Fitting an antibody to the helices of chorismate mutase

How could an antibody cover greasy side chains without stranding the charges lying between them? That was the problem posed by this largely helical site on a chorismate mutase from Eubacteriaceae, where leucine, valine and phenylalanine lay among aspartates, glutamines and an arginine. Every structure and binding outcome here was computed rather than measured.

The target sequence: MSELDLSEIREEIDRIDRQMIALFQKRLDCVCDVARYKHANGLPIFDETREKAVIAKRQAQVEPEIKAAVGQFMQAVMDTCKLVEADVIDQLEKFH

The starting antibody Fv: VH: EVQLVESGGGLVKPGGSLKLSCAASGFDFEDNSFSWVRQTPEKRLEWVAMIHRFIGGTYYPDSVKGRFTISRDNAKNTLYLQMSSLRSEDTAMYYCARVFLYLAFDYWGQGTLVTVSS VL: DIQMTQSPASQSASLGESVTITCLASQTVYFFLAWYQQKPGKSPQLLIYAYTSLADGVPSRFSGSGSGTKFSFKISSLQAEDFVSYYCQQGLEPPITFGGGTKLEIK

In silico complex, binder last:
Amino acid sequence: MSELDLSEIREEIDRIDRQMIALFQKRLDCVCDVARYKHANGLPIFDETREKAVIAKRQAQVEPEIKAAVGQFMQAVMDTCKLVEADVIDQLEKFH
Amino acid sequence: EVQLVESGGGLVKPGGSLKLSCAASGFDFEDNSFSWVRQTPEKRLEWVAMIHRFIGGTYYPDSVKGRFTISRDNAKNTLYLQMSSLRSEDTAMYYCARVFLYLAFDYWGQGTLVTVSS
Amino acid sequence: DIQMTQSPASQSASLGESVTITCLASQTVYFFLAWYQQKPGKSPQLLIYAYTSLADGVPSRFSGSGSGTKFSFKISSLQAEDFVSYYCQQGLEPPITFGGGTKLEIK
């Protein structure tokens, strides 16, 4: 077995990170559509029950040892997207 | 290879109707939203319709609302624009475009010309 | 509706020079700004989305900047194929609106 090469490992992480950012942007684009929908219909941003269900569903896909990490990851992703959702709604409300 | 090919343009009198088609290939049609964008003789670009992926919610500017209908046939990978009550100001090159991130348009067809003249 | 005012309407430049085109929105468009290139007789092509992000395959001599209501598009080291028309577009909210275009001409 070849010795580990930190440079090669970092290149792999960089490639994975580019894919993660691409998928995050697709997620964020959907969140922008949700913002437009909620603005048009006067709906609130936060849905705690929905968020808990999403987190539980993603945690069910992984081993017990990493469920906590996946839960933290998904919470951070959703919290970040909610900030953008709120900003989009604020921009829409100011200019209508 | 992503391709969008419009057809169905032509000369029509005011008050007339015309149906445009856009044949799509090289990507998953059903998983994508589409728009019709027209370019006037003065070279202005004007958005005229959008249809959302999957269930197909539709959106129009006031200038064409009630006169134009965007639709999709996911089995045929084809987008349509039904135009009615056409006016001289509807004269333009009509492009179909695929919706990208943040309502940008990443792929456009070559366009089909619609001329509304008495 | 969000009005997009693009300037200049036309501009002359020489090969190898840099040019900047400006787009001003009547209201904030947040980061929802795109730039397109259109060659004569062809359809528009996406160059930039989210005001700074290059679309796939677009050369790095193209760049975007700005924020909120004022956006700039820059071409560094002009090539012969760059002397065509350019449009900005806001995507914050329908109706989707475009700038009036800029025709770039070779001196």

Numbering ran sequentially along each chain, not by an antibody convention. At the outset, the third heavy-chain loop lay against target Gln25, Lys26, Asp29, Cys32 and Arg36. The light chain also reached Cys32 and Arg36, and covered a second stretch from target Asp87 to His96. Each trial edited the running best, initially this design.

Trial 1. The predicted interface for heavy-chain Y102F/light-chain F32M was about as good as that of the running best, which stayed in place. Losing its hydroxyl cost heavy-chain residue 102 a hydrogen bond to target Gln25, but the ring gained Leu28 and kept Cys32 and Asp29, including a backbone hydrogen bond to the latter. Light-chain Met32 held target Cys32 but lost Val88. Gains and losses may have cancelled.

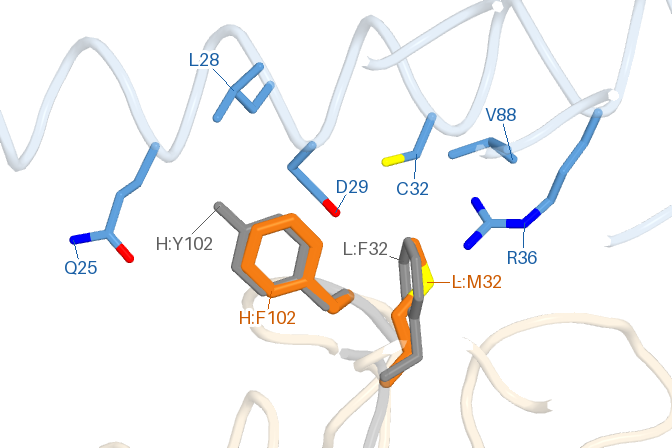
Heavy-chain Y102F/light-chain F32M, with old side chains gray, new ones orange and target residues, including Gln25, Leu28, Cys32 and Val88, blue. These views use one predicted model apiece and draw its polar contacts as dashes; a bond that most other predictions lack is treated as absent in the text.

Trial 2. The heavy-chain R53A/L101N variant was expected to bind far less tightly than the running best. No reliable complex emerged. Heavy-chain Leu101 had rested on target Gln25, Lys26 and Asp29, while Arg53 only grazed Cys30. A polar amide may have been a poor substitute for leucine against the carbon portions of those side chains.

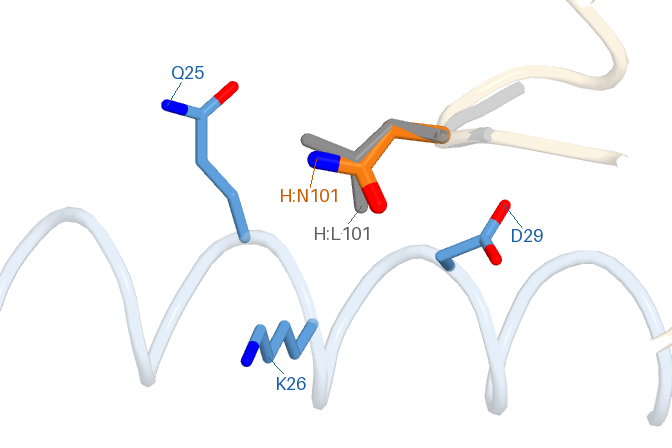
Heavy-chain L101N, overlaid on the earlier pose, with target Gln25, Lys26 and Asp29.

Trial 3. Heavy-chain Y102F/L103R seemed to strongly disfavor complex formation, leaving the modelled placement uncertain. Heavy-chain Leu103 had packed against target Arg36, so the new arginine risked repulsion between like charges. Since Y102F had been tolerated in trial 1, suspicion fell mainly on L103R.

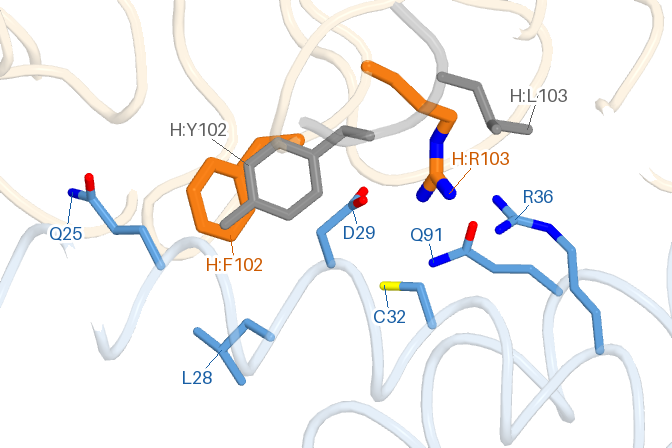
Heavy-chain Y102F/L103R with target Gln25, Asp29, Cys32 and Arg36.

Trial 4. The light-chain Q27M/G91E change was predicted to hurt binding badly, and gave no dependable pose. Light-chain Gln27 had leaned on target Phe95, and Gly91 had hydrogen-bonded through its backbone to target Arg36. Glutamate might seem a natural partner for arginine, but a side chain there may have crowded that backbone contact.

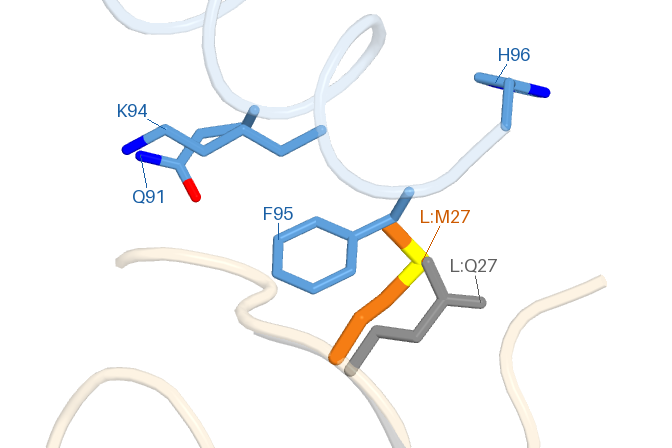
Light-chain Q27M, overlaid on the earlier pose, with target Gln91 and Phe95.

Trial 5. In predicted binding, heavy-chain L101T/light-chain F32Y fell far short of the running best, with no convincing arrangement on the target. Threonine shortened the heavy-chain side chain lying on target Gln25, Lys26 and Asp29. Tyrosine added a hydroxyl to the light-chain ring that met nonpolar target Cys32 and Val88. Either could have spoiled the packing.

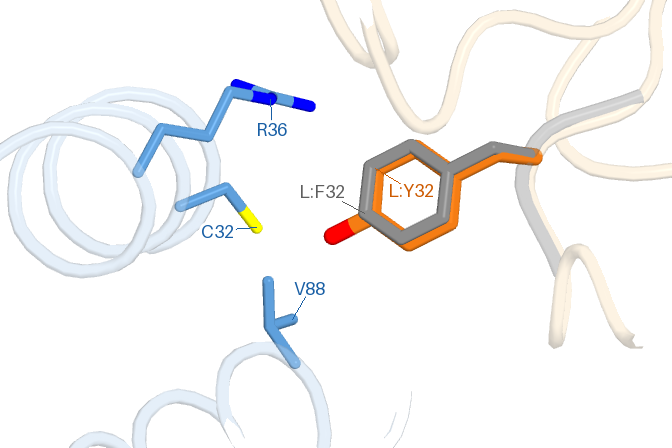
Light-chain F32Y, overlaid on the earlier pose, with target Cys32, Arg36 and Val88.

Trial 6. The interface for light-chain T28S/Y49V was predicted to be much worse, and could not be placed reliably. Light-chain Thr28 had hydrogen-bonded to target Gln91 and packed against it and Phe95; serine kept the hydroxyl but lacked the methyl. Light-chain Tyr49, in the framework, had only brushed target Gln25. Such modest contacts did not readily explain so large a loss.

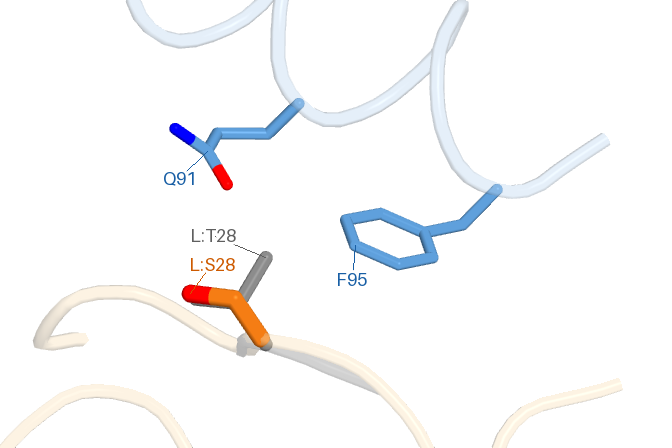
Light-chain T28S, overlaid on the earlier pose, with target Gln91 and Phe95.

Trial 7. The light-chain Q27T/G91W variant was expected to bind far more weakly, and its position remained unresolved. Threonine offered less reach toward target Phe95 than glutamine had. Tryptophan put great bulk where the light-chain glycine backbone had met target Arg36, again suggesting crowding.

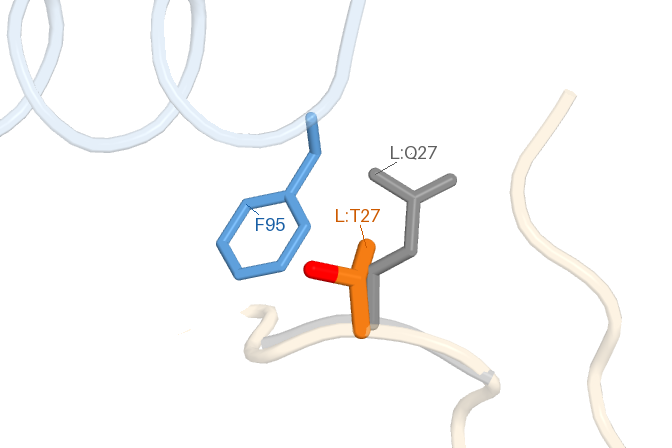
Light-chain Q27T, overlaid on the earlier pose, with target Phe95.

Trial 8. Heavy-chain Y102F/light-chain Y30L seemed to favor complex formation in the model, and became the running best. Heavy-chain Phe102 again gave up the hydrogen bond to target Gln25, lying on Leu28 and Asp29 with its backbone bond intact. Light-chain Leu30 lost tyrosine's hydrogen bond to target Asp87 but still packed on Asp87, Val88 and Gln91. Nearby, light-chain Phe31 gained target Val84 and light-chain Leu92 gained Val88, while light-chain Thr28 lost Phe95. Better nonpolar fit apparently outweighed the lost bonds.

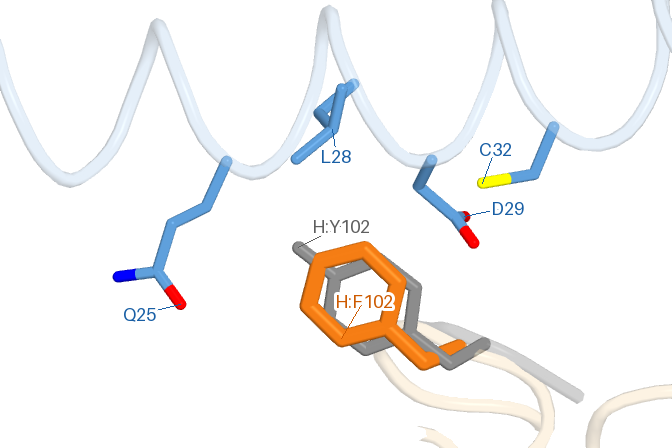
Heavy-chain Y102F with target Gln25, Leu28, Asp29 and Cys32.

Trial 9. The heavy-chain L103Y/light-chain F32H change was predicted to hurt binding and was dropped. Heavy-chain Leu103 had by then only skimmed target Asp29 and Arg36, whereas tyrosine packed on Arg36 and hydrogen-bonded to Asp33. Heavy-chain Phe102 also picked up target Gln25. But light-chain His32, smaller and more polar than phenylalanine, scarcely reached target Cys32 and Val88, which plausibly cost more than was gained.

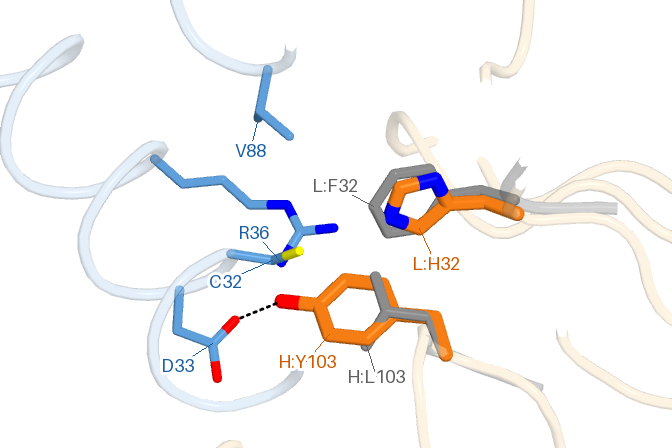
Heavy-chain L103Y/light-chain F32H with target Cys32, Asp33, Arg36 and Val88.

Trial 10. In computed binding, light-chain T28V/A55M outperformed the running best and replaced it. Light-chain Thr28 was now packing on target Gln91 without its original hydrogen bond, and valine kept that packing. Exchanging an idle hydroxyl for a methyl may have helped. Light-chain residue 55 made no lasting target contact before or after, so the contacts left the gain largely unexplained.

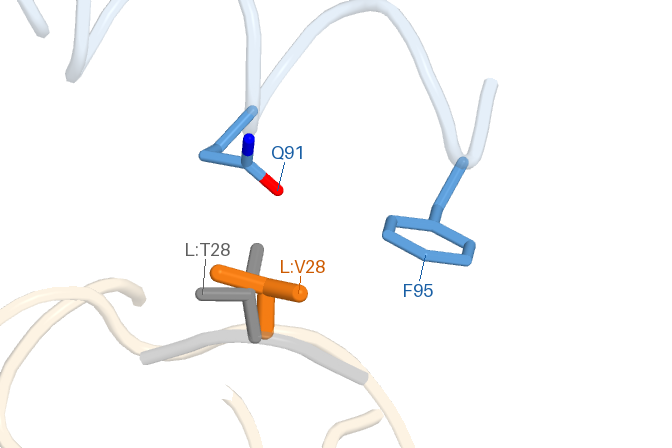
Light-chain T28V with target Gln91 and Phe95.

Trial 11. The predicted interface for heavy-chain R53K/light-chain L30E was far poorer than that of the running best, with no trustworthy pose. Light-chain Leu30 had covered target Asp87, Val88 and Gln91, so glutamate would have brought a negative charge against both an acid and a greasy side chain. That seemed the likelier culprit, though the loss of heavy-chain Arg53, near target Cys30, could not be dismissed.

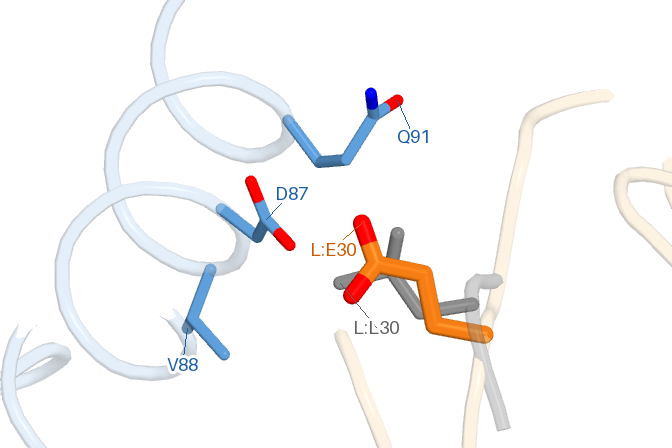
Light-chain L30E, overlaid on the earlier pose, with target Asp87, Val88 and Gln91.

Trial 12. The light-chain Q27K/F31V variant was expected to bind much less tightly. Light-chain Lys27 exchanged glutamine's packing on target Phe95 for a hydrogen bond to the backbone of target Gln91. Light-chain Val31 no longer reached target Val84. One polar bond apparently could not repay the lost packing at both ends of that stretch.

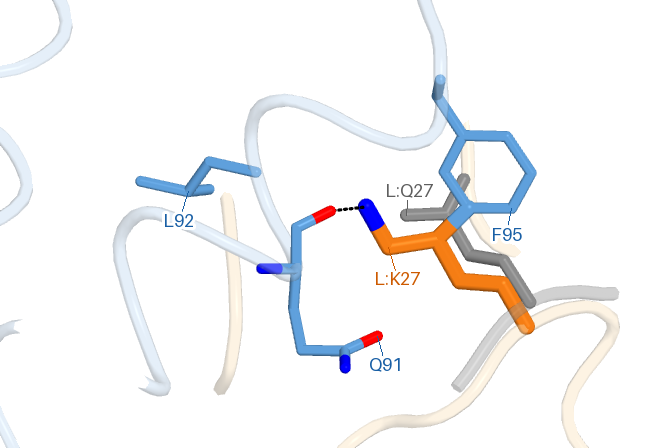
Light-chain Q27K with target Gln91, Leu92 and Phe95.

Trial 13. Heavy-chain F100R/F102V with light-chain L30R seemed to strongly disfavor complex formation, and modelling found no secure placement. Heavy-chain Phe100 had lightly touched target Asp29, and light-chain Leu30 had lain on Asp87, so both arginines had acids nearby. Any attraction was perhaps outweighed by putting charge against target Val88 and removing the heavy-chain ring from target Leu28 and Cys32.

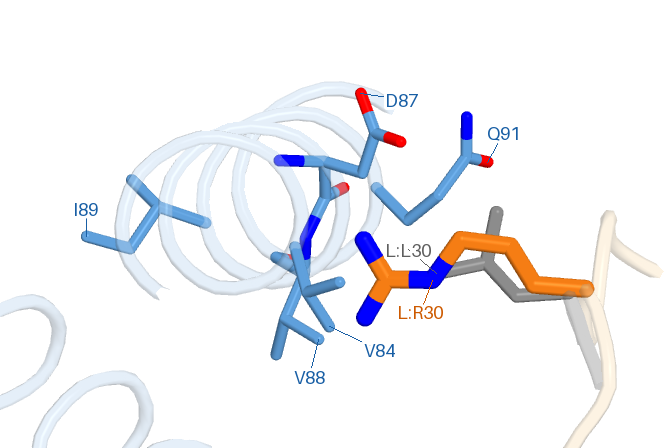
Light-chain L30R, overlaid on the earlier pose, with target Asp87, Val88 and Gln91.

Trial 14. Heavy-chain F102L with light-chain F31S/G91Y was predicted to hurt binding severely, yielding no credible complex. Leucine kept heavy-chain position 102 greasy but offered no flat face to target Leu28, Asp29 and Cys32. In the light chain, serine removed the ring on target Val84, and tyrosine added bulk beside target Arg36. The blame could not be divided.

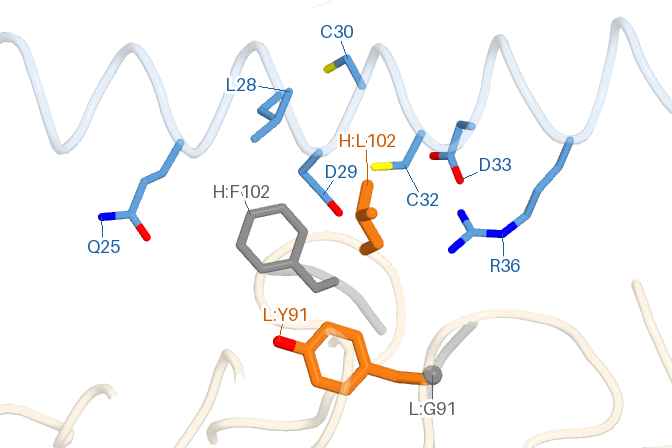
Heavy-chain F102L/light-chain G91Y, overlaid on the earlier pose, with target Leu28, Asp29, Cys32 and Arg36.

Trial 15. In predicted binding, heavy-chain L101V with light-chain Q27L/G91L greatly underperformed the running best, and its pose was uncertain. Valine shortened the reach toward target Gln25, Lys26 and Asp29, while the leucines replaced the glutamine on target Phe95 and the glycine at Arg36. All the new side chains were nonpolar, suggesting that greasiness could not stand in for shape.

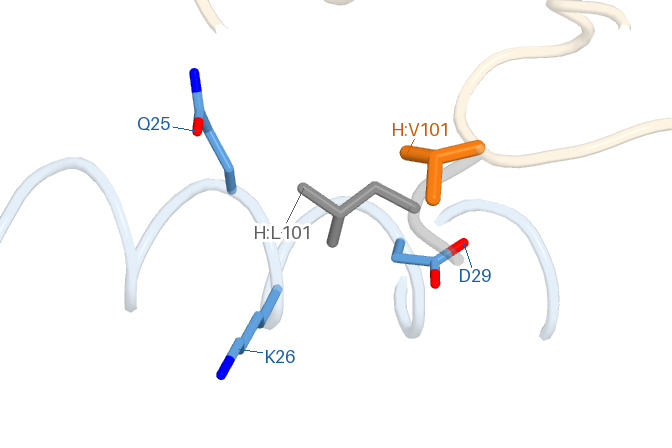
Heavy-chain L101V with target Gln25, Lys26 and Asp29.

Trial 16. The predicted interface for heavy-chain I55G/L103Y with light-chain E93V was better than that of the running best, and all three edits were carried forward. Heavy-chain Tyr103 kept leucine's packing on target Arg36 and added a hydrogen bond to Asp33, as in trial 9, but now with light-chain Phe32 intact. Light-chain Val93 lay on target Leu92 as glutamate had, arguably a better match without the charge. Heavy-chain residue 55 had no steady contact in either form, but neighboring Phe54 gained target Cys30, perhaps through a more flexible loop. Light-chain Ile2 also gained target Phe95. No single edit could claim the improvement.

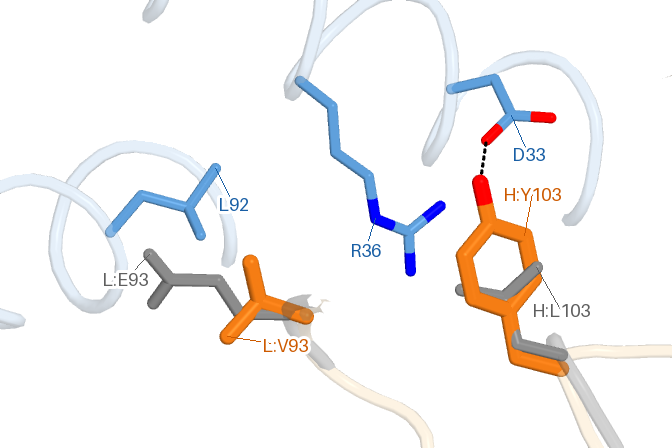
Heavy-chain L103Y/light-chain E93V with target Asp33, Arg36 and Leu92.

Trial 17. Heavy-chain F102N/Y103F with light-chain F32G was expected to bind far more weakly, and no reliable pose was found. The variant removed both rings that had met target Cys32, along with their packing on Leu28 and Val88. It also deleted the hydroxyl bonded to target Asp33. Together, these losses probably hollowed out the interface.

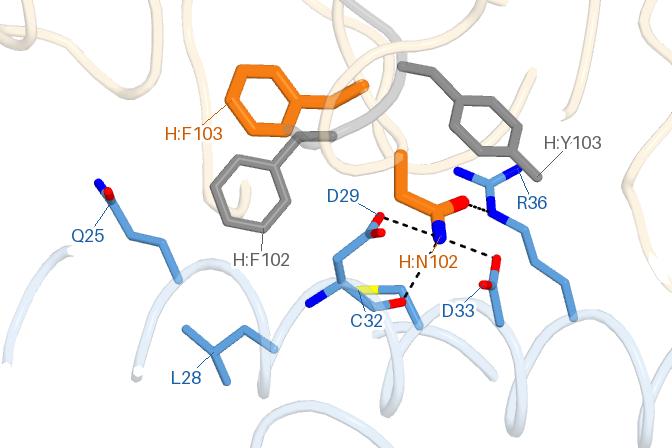
Heavy-chain F102N/Y103F with target Leu28, Cys32, Asp33 and Arg36.

Trial 18. Heavy-chain R53L/F100H seemed to strongly disfavor complex formation, with no well-defined complex predicted. Heavy-chain Arg53 had just grazed target Asp29 and Cys30, and Phe100 only Asp29. Those faint contacts did not explain the result, though a lost charge attraction or altered loop shape might have contributed.

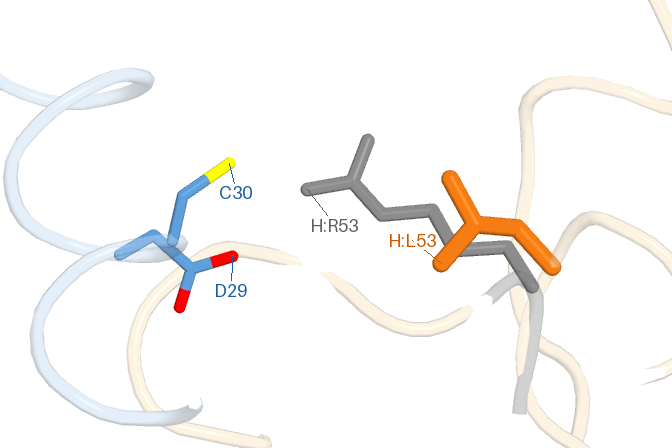
Heavy-chain R53L, overlaid on the earlier pose, with target Asp29 and Cys30.

The overall best was the design from trial 16, carrying heavy-chain I55G/Y102F/L103Y and light-chain T28V/Y30L/A55M/E93V. It was predicted to bind far better than the start, with moderate confidence in its interface.

Its sequence: VH: EVQLVESGGGLVKPGGSLKLSCAASGFDFEDNSFSWVRQTPEKRLEWVAMIHRFGGGTYYPDSVKGRFTISRDNAKNTLYLQMSSLRSEDTAMYYCARVFLFYAFDYWGQGTLVTVSS VL: DIQMTQSPASQSASLGESVTITCLASQVVLFFLAWYQQKPGKSPQLLIYAYTSLMDGVPSRFSGSGSGTKFSFKISSLQAEDFVSYYCQQGLVPPITFGGGTKLEIK

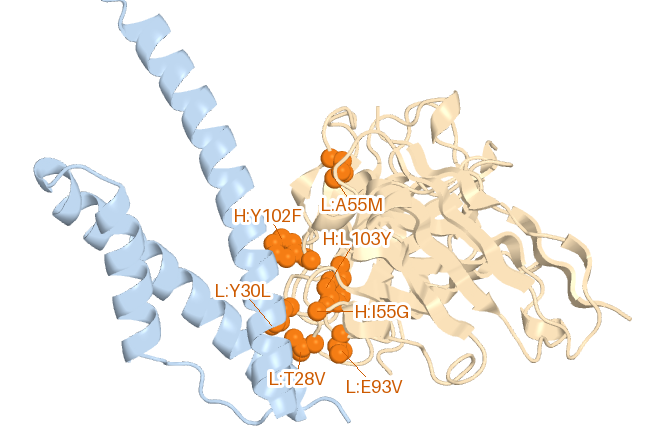
The whole final complex, with the target pale blue, the binder pale orange and side chains that differ from the start as orange spheres.

So what did this target want? The predictions favored nonpolar packing with a few well-placed hydrogen bonds. In the heavy chain, that meant leucine at 101 across target Gln25, Lys26 and Asp29, an aromatic ring at 102 on Leu28 and Cys32, and tyrosine at 103 spanning Asp33 and Arg36. Heavy-chain His52 also hydrogen-bonded to target Asp33, and light-chain Tyr49 to Gln25.

In the light chain, the predictions favored glutamine at 27 on target Phe95, and compact nonpolar residues at 28, 30 and 93 against target Gln91, Val88 and Leu92 respectively. They favored phenylalanines at 31 and 32 for target Val84, Cys32 and Val88, and glycine at 91, whose backbone joined that of light-chain Leu92 in holding target Arg36.

They disfavored any side chain tried at light-chain 91, charge at light-chain 30 or heavy-chain 103, polar or shorter replacements at heavy-chain 101 and light-chain 32, and replacing heavy-chain Arg53 or Phe100 despite their slight contacts. Because edits always came in groups, each of these preferences remained an inference.